Student: The starting design is an 84-residue minibinder against the transcriptional repressor NrdR.

Target: MECPNCHQNASRVIDSRPSDENRAIRRRRECENCGFRFTTFERIETAPLLVVKNDGTREPFSRKKILHGVMAAGQKRPISSEQFEHLVDQVENKVRKQGVSEISSKKIGQYVMDDLADLDDVAYIRFASIYREFKDMSSFMKTMEDMMAKKEKGN

Starting design: GYKEDIKAVIRMLMREHGSSVQEAIDFARYILKLAHNGIEGALKAGDEILATEEELKAMMATIKEMQADFEKAAKEVIAEELNQ

A model of the two together, with the target as the first chain:
């Protein structure tokens, strides 16, 4: 590994420890050329993923952006930070399981809708107003029908 | 205008769920209010995964128009039910 001080490829590991709840390995390294000490983190590589927006533009997948959106929909609702984080983890897992390099924002929105429906009815309806683009009464009707079907199907 | 569409929704709720005219009106108004709150929240939050700020503003204009037509539509459905 290239030393950040002298740029020689001559470092050795002097310590290794688990970090980040065992999701990374923290290593202390020392350059064998100049003696400079530095820290590296080793993580499992995740494939790059792009989100295709409605206007056709592409942006990197952002867990934080999804989290912000669901928190806005769940404002003033009895939903904890841990519940929001868990929902977003589930959505990210569904996205990653598709095994694709690009995914539409509509598809992400559907995963969010599915998980919000089980979490909080008000947050679900608030998010649905954006997802269905309440441009006419048919979208409004569809939201009501989906909510009523969900309650009837309740296990 | 959305008046006739709103009347159709209210009648559907009465027919499909056995709701009184007032129950159907109250439910439809509540869902429309939640839609307003959802779009408003997204506008305040900034960048949104599903829609741009411009799209959200257009949705808000549509929701406000539906709300403006809602009370007139509700009054007409009530009047029509009293005549039957």
């Amino acid at each position: 590994m290239e030393c950040p001080n002298c740029h020689q490829n001559a470092s050795r590991v002097i310590d290794s420890r688990p970090s980040d709840e065992n999701r990374a390995i923290r290593r202390r390294r020392e350059c064998e050329n100049c003696g400079f000490r530095f820290t590296t983190f080793e993580r499992i590589e995740t494939a790059p993923l792009l989100v295709v927006k409605n206007d056709g533009t592409r942006e990197p997948f952002s867990r934080k952006k999804i989290l912000h959106g669901v928190m806005a929909a769940g404002q003033k609702r009895p939903i904890s930070s841990e519940q929001f984080e868990h929902l977003v983890d589930q959505v990210e897992n569904k996205v990653r399981k598709q095994g694709v390099s690009e995914i539409s924002s509509k598809k992400i929105g559907q995963y969010v809708m599915d998980d919000l429906a089980d979490l909080d009815d008000v947050a679900y309806i608030r998010f649905a107003s954006i997802y269905r683009e309440f441009k006419d009464m048919s979208s409004f009707m569809k939201t009501m029908e989906d909510m009523m079907a969900k309650k009837e199907k309740g296990n | 205008g959305y008046k006739e569409d709103i009347k159709a929704v209210i009648r559907m709720l009465m027919r499909e769920h056995g709701s009184s005219v007032q129950e159907a009106i109250d439910f439809a108004r509540y869902i429309l209010k939640l839609a307003h709150n959802g779009i408003e929240g997204a506008l305040k939050a900034g960048d949104e995964i599903l829609a741009t700020e411009e799209e959200l503003k257009a949705m808000m204009a549509t929701i406000k128009e539906m709300q403006a037509d809602f009370e007139k539509a509700a009054k007409e459905v009530i009047a029509e039910e009293l005549n039957q």

How does it sit?

Tutor: Binder helices 1 and 2 hold a hydrophobic stretch of the target around M137, F140 and M144. The following loop puts binder I49 against target I66, and binder L50 among target F127, I130 and Y131. Helix 3 lies along the target loop around F134. All structures and binding effects here are computed predictions, not measurements.

Student: With that as the working design, what do L32→F and D47→L do?

Tutor: They are expected to leave affinity about the same. Either side chain at binder position 32 rests on target F140. Binder D47 only grazes target K65 and H68, whereas leucine meets target G69 and I130, with no net benefit from the pair. Neither change is kept.

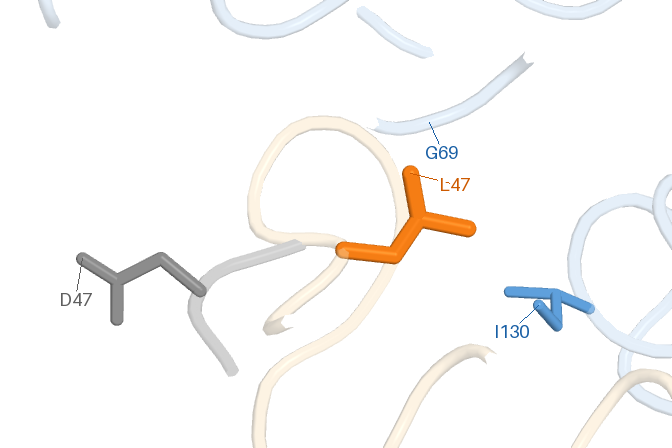
D47→L beside target G69 and I130, with the old binder laid onto the new pose, the old side chain gray, the new one orange and target residues blue. Only one of the repeated predictions is pictured each time, with dashes for its possible hydrogen bonds; only those that persist from model to model count as bonds in the text.

Student: What about G38→D in helix 2?

Tutor: It is expected to reduce affinity, so glycine stays. G38 skims target R126, S129 and I130, perhaps leaving little room for a side chain. The changed binder cannot be placed reliably, so crowding is only an inference.

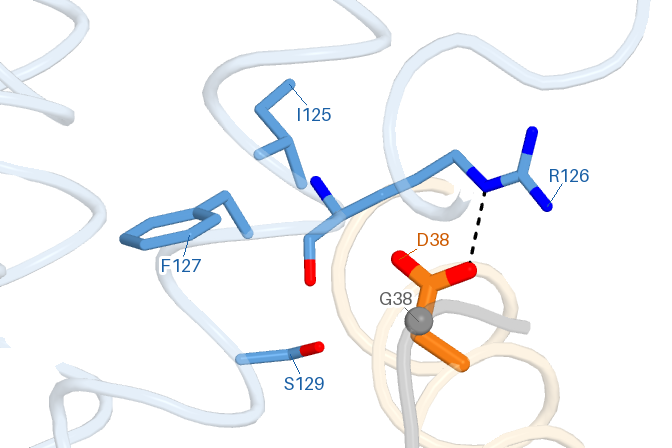
G38→D near target I125, R126, F127 and S129.

Student: And I31→V with I39→V?

Tutor: Reduced affinity is expected, and both are dropped. Binder I31 touches target I125, F140 and M144, while binder I39 meets target S129. Valine is a carbon smaller and may fill these spaces less well, but the new arrangement is uncertain and either change could be responsible.

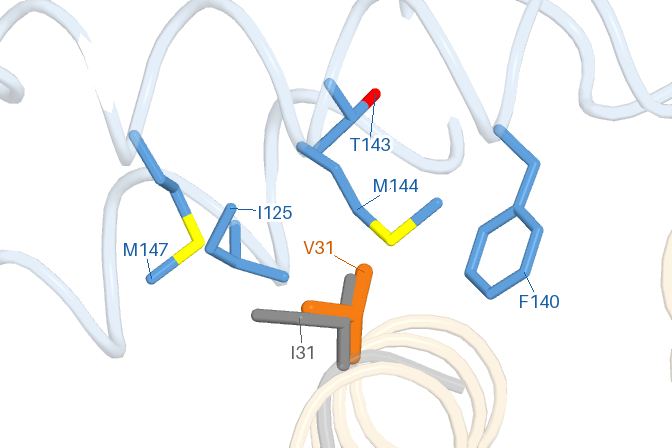
I31→V among target I125, F140, T143, M144 and M147.

Student: How do F27→M and I39→M fare?

Tutor: This pair is also expected to reduce affinity and is set aside. The ring of binder F27 lies against target M144 and M147. Flexible methionines may replace a flat ring and a branched side chain poorly, though there is no dependable structure to show it.

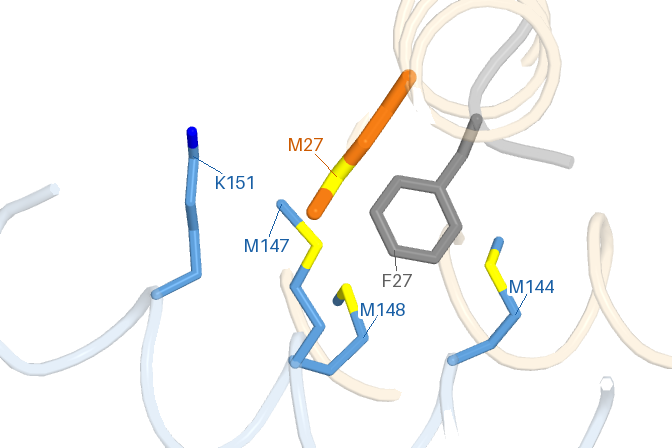
F27→M beside target M144, M147, M148 and K151.

Student: What does I31→M do alone?

Tutor: It is expected to reduce affinity, so isoleucine remains. Methionine's contacts are unresolved, but since it too is hydrophobic, the space between target I125, F140 and M144 probably selects for shape as well.

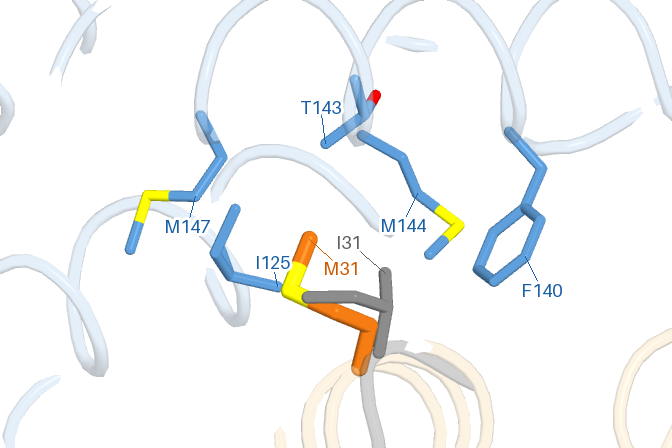
I31→M with target I125, F140, T143, M144 and M147.

Student: Suppose the changes are I6→V and L34→D.

Tutor: The prediction is reduced affinity, and neither carries forward. Binder I6 touches target M137, and binder L34 touches target V122 and I125. One change trims a hydrophobic side chain, and the other brings a charge to a nonpolar patch. Either could hurt, and no trustworthy placement emerges.

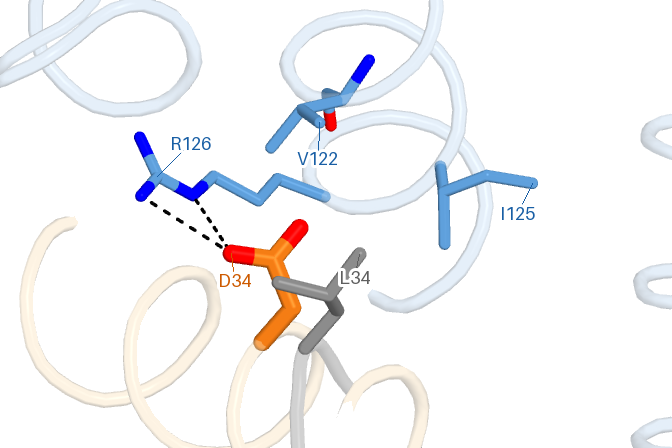
L34→D near target V122, I125 and R126.

Student: What about L50→G in the loop?

Tutor: That is expected to reduce affinity, so leucine stays. Its side chain nestles among target S105, G109, F127, I130 and Y131, while its backbone hydrogen-bonds to target N54. The new complex is uncertain, but glycine presumably empties the pocket and loosens the loop.

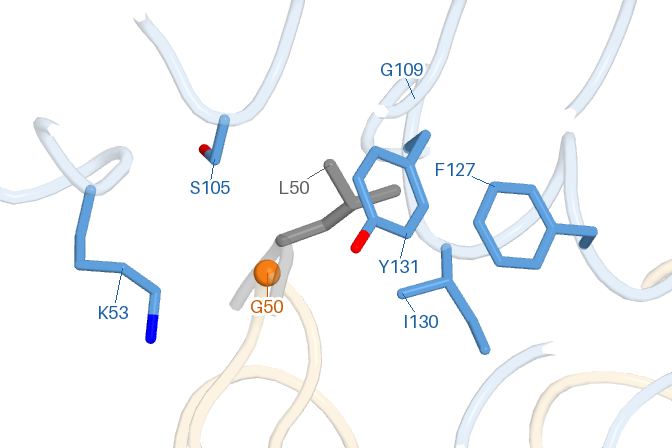
L50→G among target S105, G109, F127, I130 and Y131.

Student: And L32→S?

Tutor: Serine is expected to reduce affinity and is not kept. Where this design sits is unclear. Leucine and phenylalanine both cover target F140, which suggests that a small polar side chain leaves that ring underpacked.

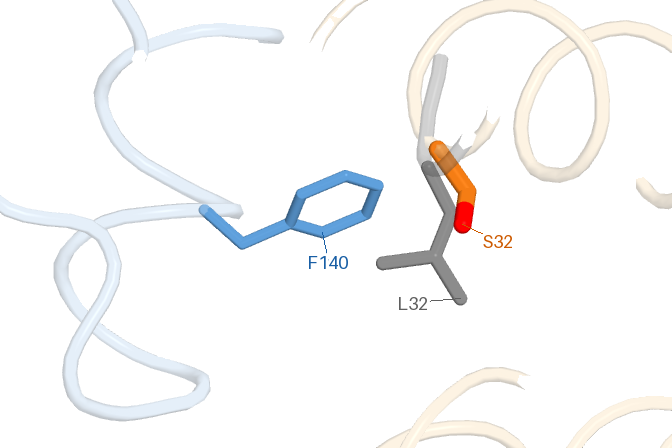
L32→S beside target F140.

Student: What happens with I49→D?

Tutor: Expected affinity is reduced, so the start remains the working design. Binder I49 leans on target I66. Aspartate yields no reliable arrangement, plausibly because stripping water from a charge is costly against a hydrophobic surface.

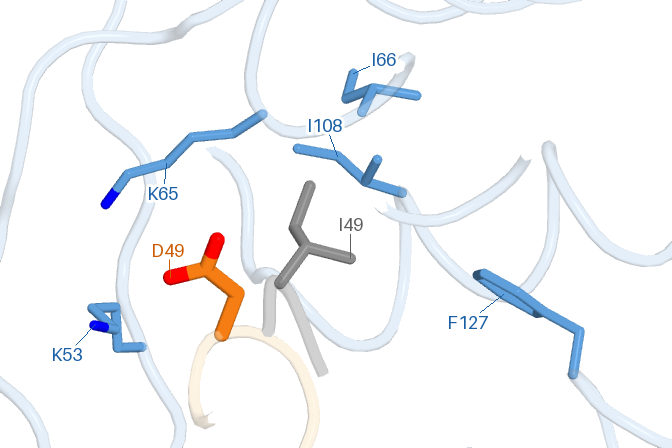
I49→D near target K53, K65, I66, I108 and F127.

Student: How about I6→F in helix 1?

Tutor: It is expected to enhance affinity greatly, and this becomes the working design. Isoleucine reaches only target M137, while phenylalanine spans target M137 and F140, probably filling spare room. Elsewhere, binder V9, I31 and D47 gain contacts with target M144, T143 and K65, respectively. Binder L34 loses target V122, and binder L50 loses its hydrogen bond to target N54.

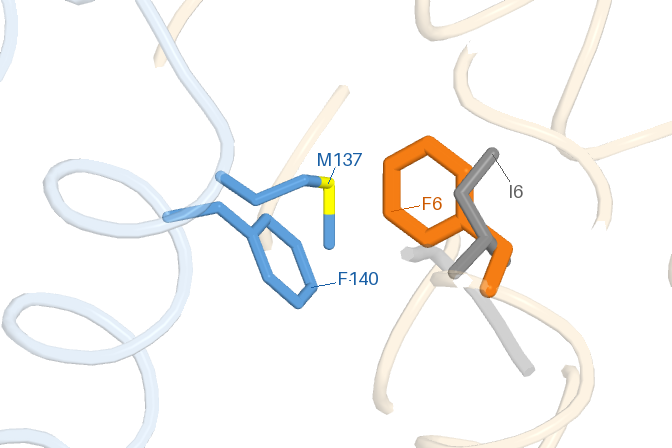
I6→F beside target M137 and F140.

Student: What does A35→I do on that design?

Tutor: Little change in affinity is expected, so alanine stays. Both residues touch target F134. Isoleucine adds packing against target S129 and T143 but gives up a backbone hydrogen bond to S129. Other contacts shift too, and the gains and losses may cancel.

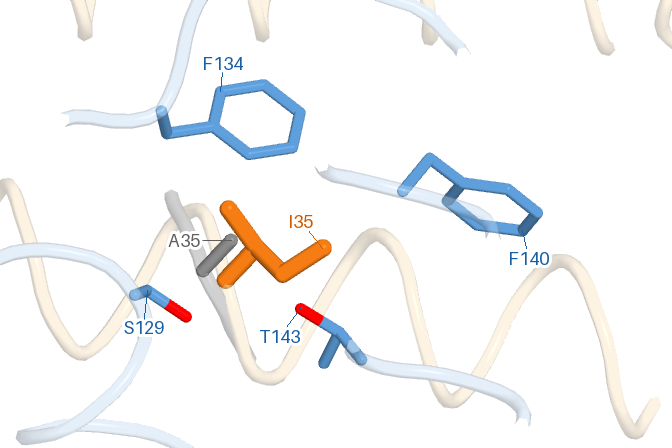
A35→I among target S129, F134, F140 and T143.

Student: And N37→E together with I49→F?

Tutor: They are expected to enhance affinity, and both join the working design. Binder N37 hardly reaches target R126, whereas glutamate forms a salt bridge with it. In the loop, F49 keeps target I66 and I108 and adds V112 and F127, while losing target V51 and a backbone hydrogen bond to target K53. Charge pairing and fuller packing could each help, and their shares cannot be separated.

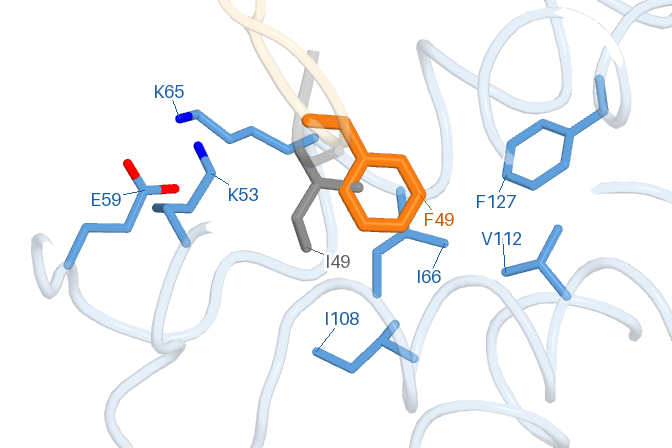
I49→F near target K53, I66, I108, V112 and F127.

Student: What of A45→K and E48→D?

Tutor: Predicted affinity holds about level, and neither is adopted. Lysine lies against target H68, which alanine only brushes, but aspartate loses the backbone hydrogen bond between binder E48 and target K53. This may be an even trade.

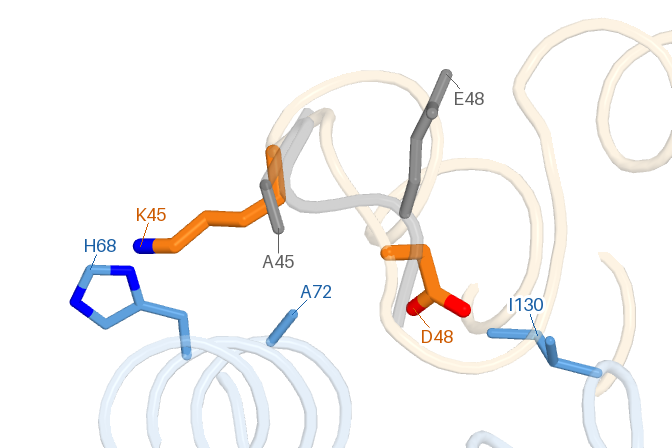
A45→K and E48→D with target H68, A72 and I130.

Student: Does Y30→R matter?

Tutor: It is expected to make little difference to affinity, so tyrosine remains. Both side chains contact target M147, and arginine's long hydrocarbon stem may stand in for the ring.

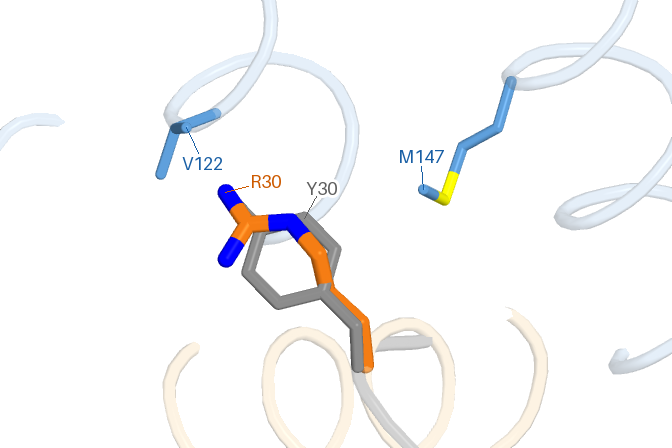
Y30→R beside target V122 and M147.

Student: What about A35→I on the current working design?

Tutor: Here it is expected to enhance affinity, and it is kept. Isoleucine again holds target F134, adds target T143 and loses the hydrogen bond to target S129. These contacts do not explain why the outcome differs from before. The binder now carries E37 and F49, which may seat it in a way that better suits the bulk.

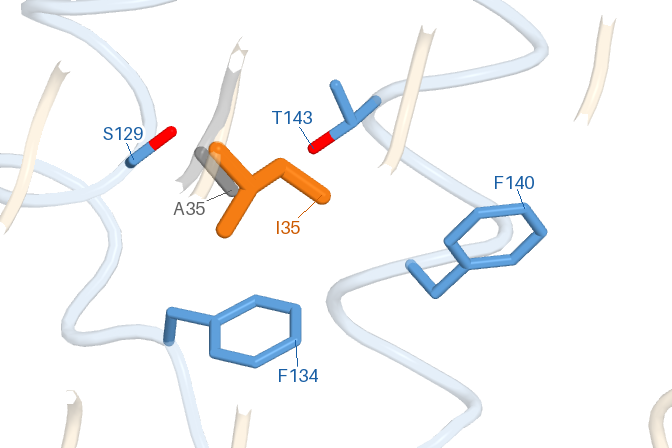
A35→I with target S129, F134, F140 and T143.

Student: And G38→Q with M59→S?

Tutor: A large reduction in affinity is expected, and both are discarded. Glutamine presses against target R126 and I130, while binder E37 and A42 lose their packing on those residues, again suggesting crowding. In helix 3, serine trades methionine's contact with target E133 for packing on target F134 and a hydrogen bond to its backbone. Binder E55 also ends up near the like-charged target E133. Neither change can take the blame alone.

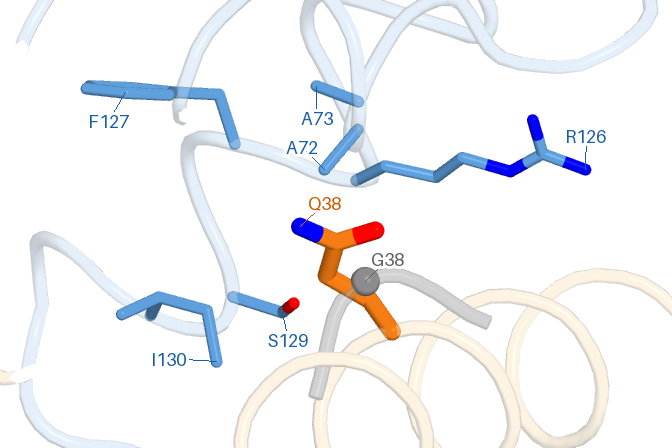
G38→Q near target R126, F127, S129 and I130.

Student: Which design ranks best overall?

Tutor: The one carrying I6→F, A35→I, N37→E and I49→F, which together are expected to enhance affinity greatly over the start.

Final design: GYKEDFKAVIRMLMREHGSSVQEAIDFARYILKLIHEGIEGALKAGDEFLATEEELKAMMATIKEMQADFEKAAKEVIAEELNQ

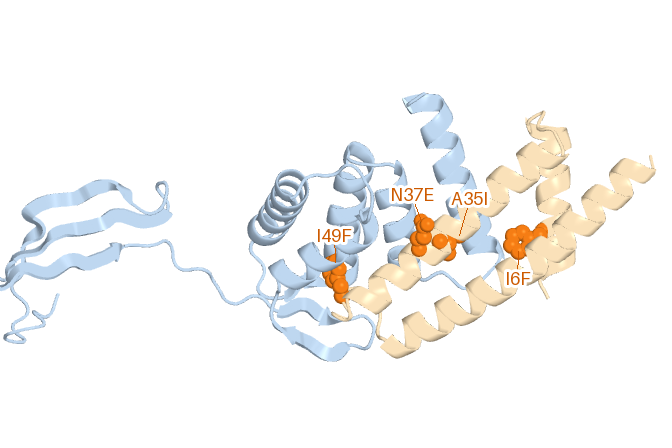
The whole final complex, with the target pale blue, the binder pale orange and side chains that differ from the start as orange spheres.

Student: So what does this target want from a binder?

Tutor: The predictions favor well-fitted hydrophobic side chains in two areas. On the target helix running through M137, F140 and M144, they favor an aromatic ring at binder position 6 and isoleucine at 31, supported by F27 and a large nonpolar residue at 32. In the binder loop, they favor bulky hydrophobic residues, with F49 against target I66 and I108, and L50 against target F127, I130 and Y131. Between these areas, binder E37 pairs with target R126, and binder I35 helps once E37 and F49 are present.

They disfavor a charge at binder position 49, small residues at 32 or 50, and methionine at 31. A charge at 34 is suspect too, though it appears only in a pair. At binder position 38, close against target R126 and I130, they favor keeping glycine.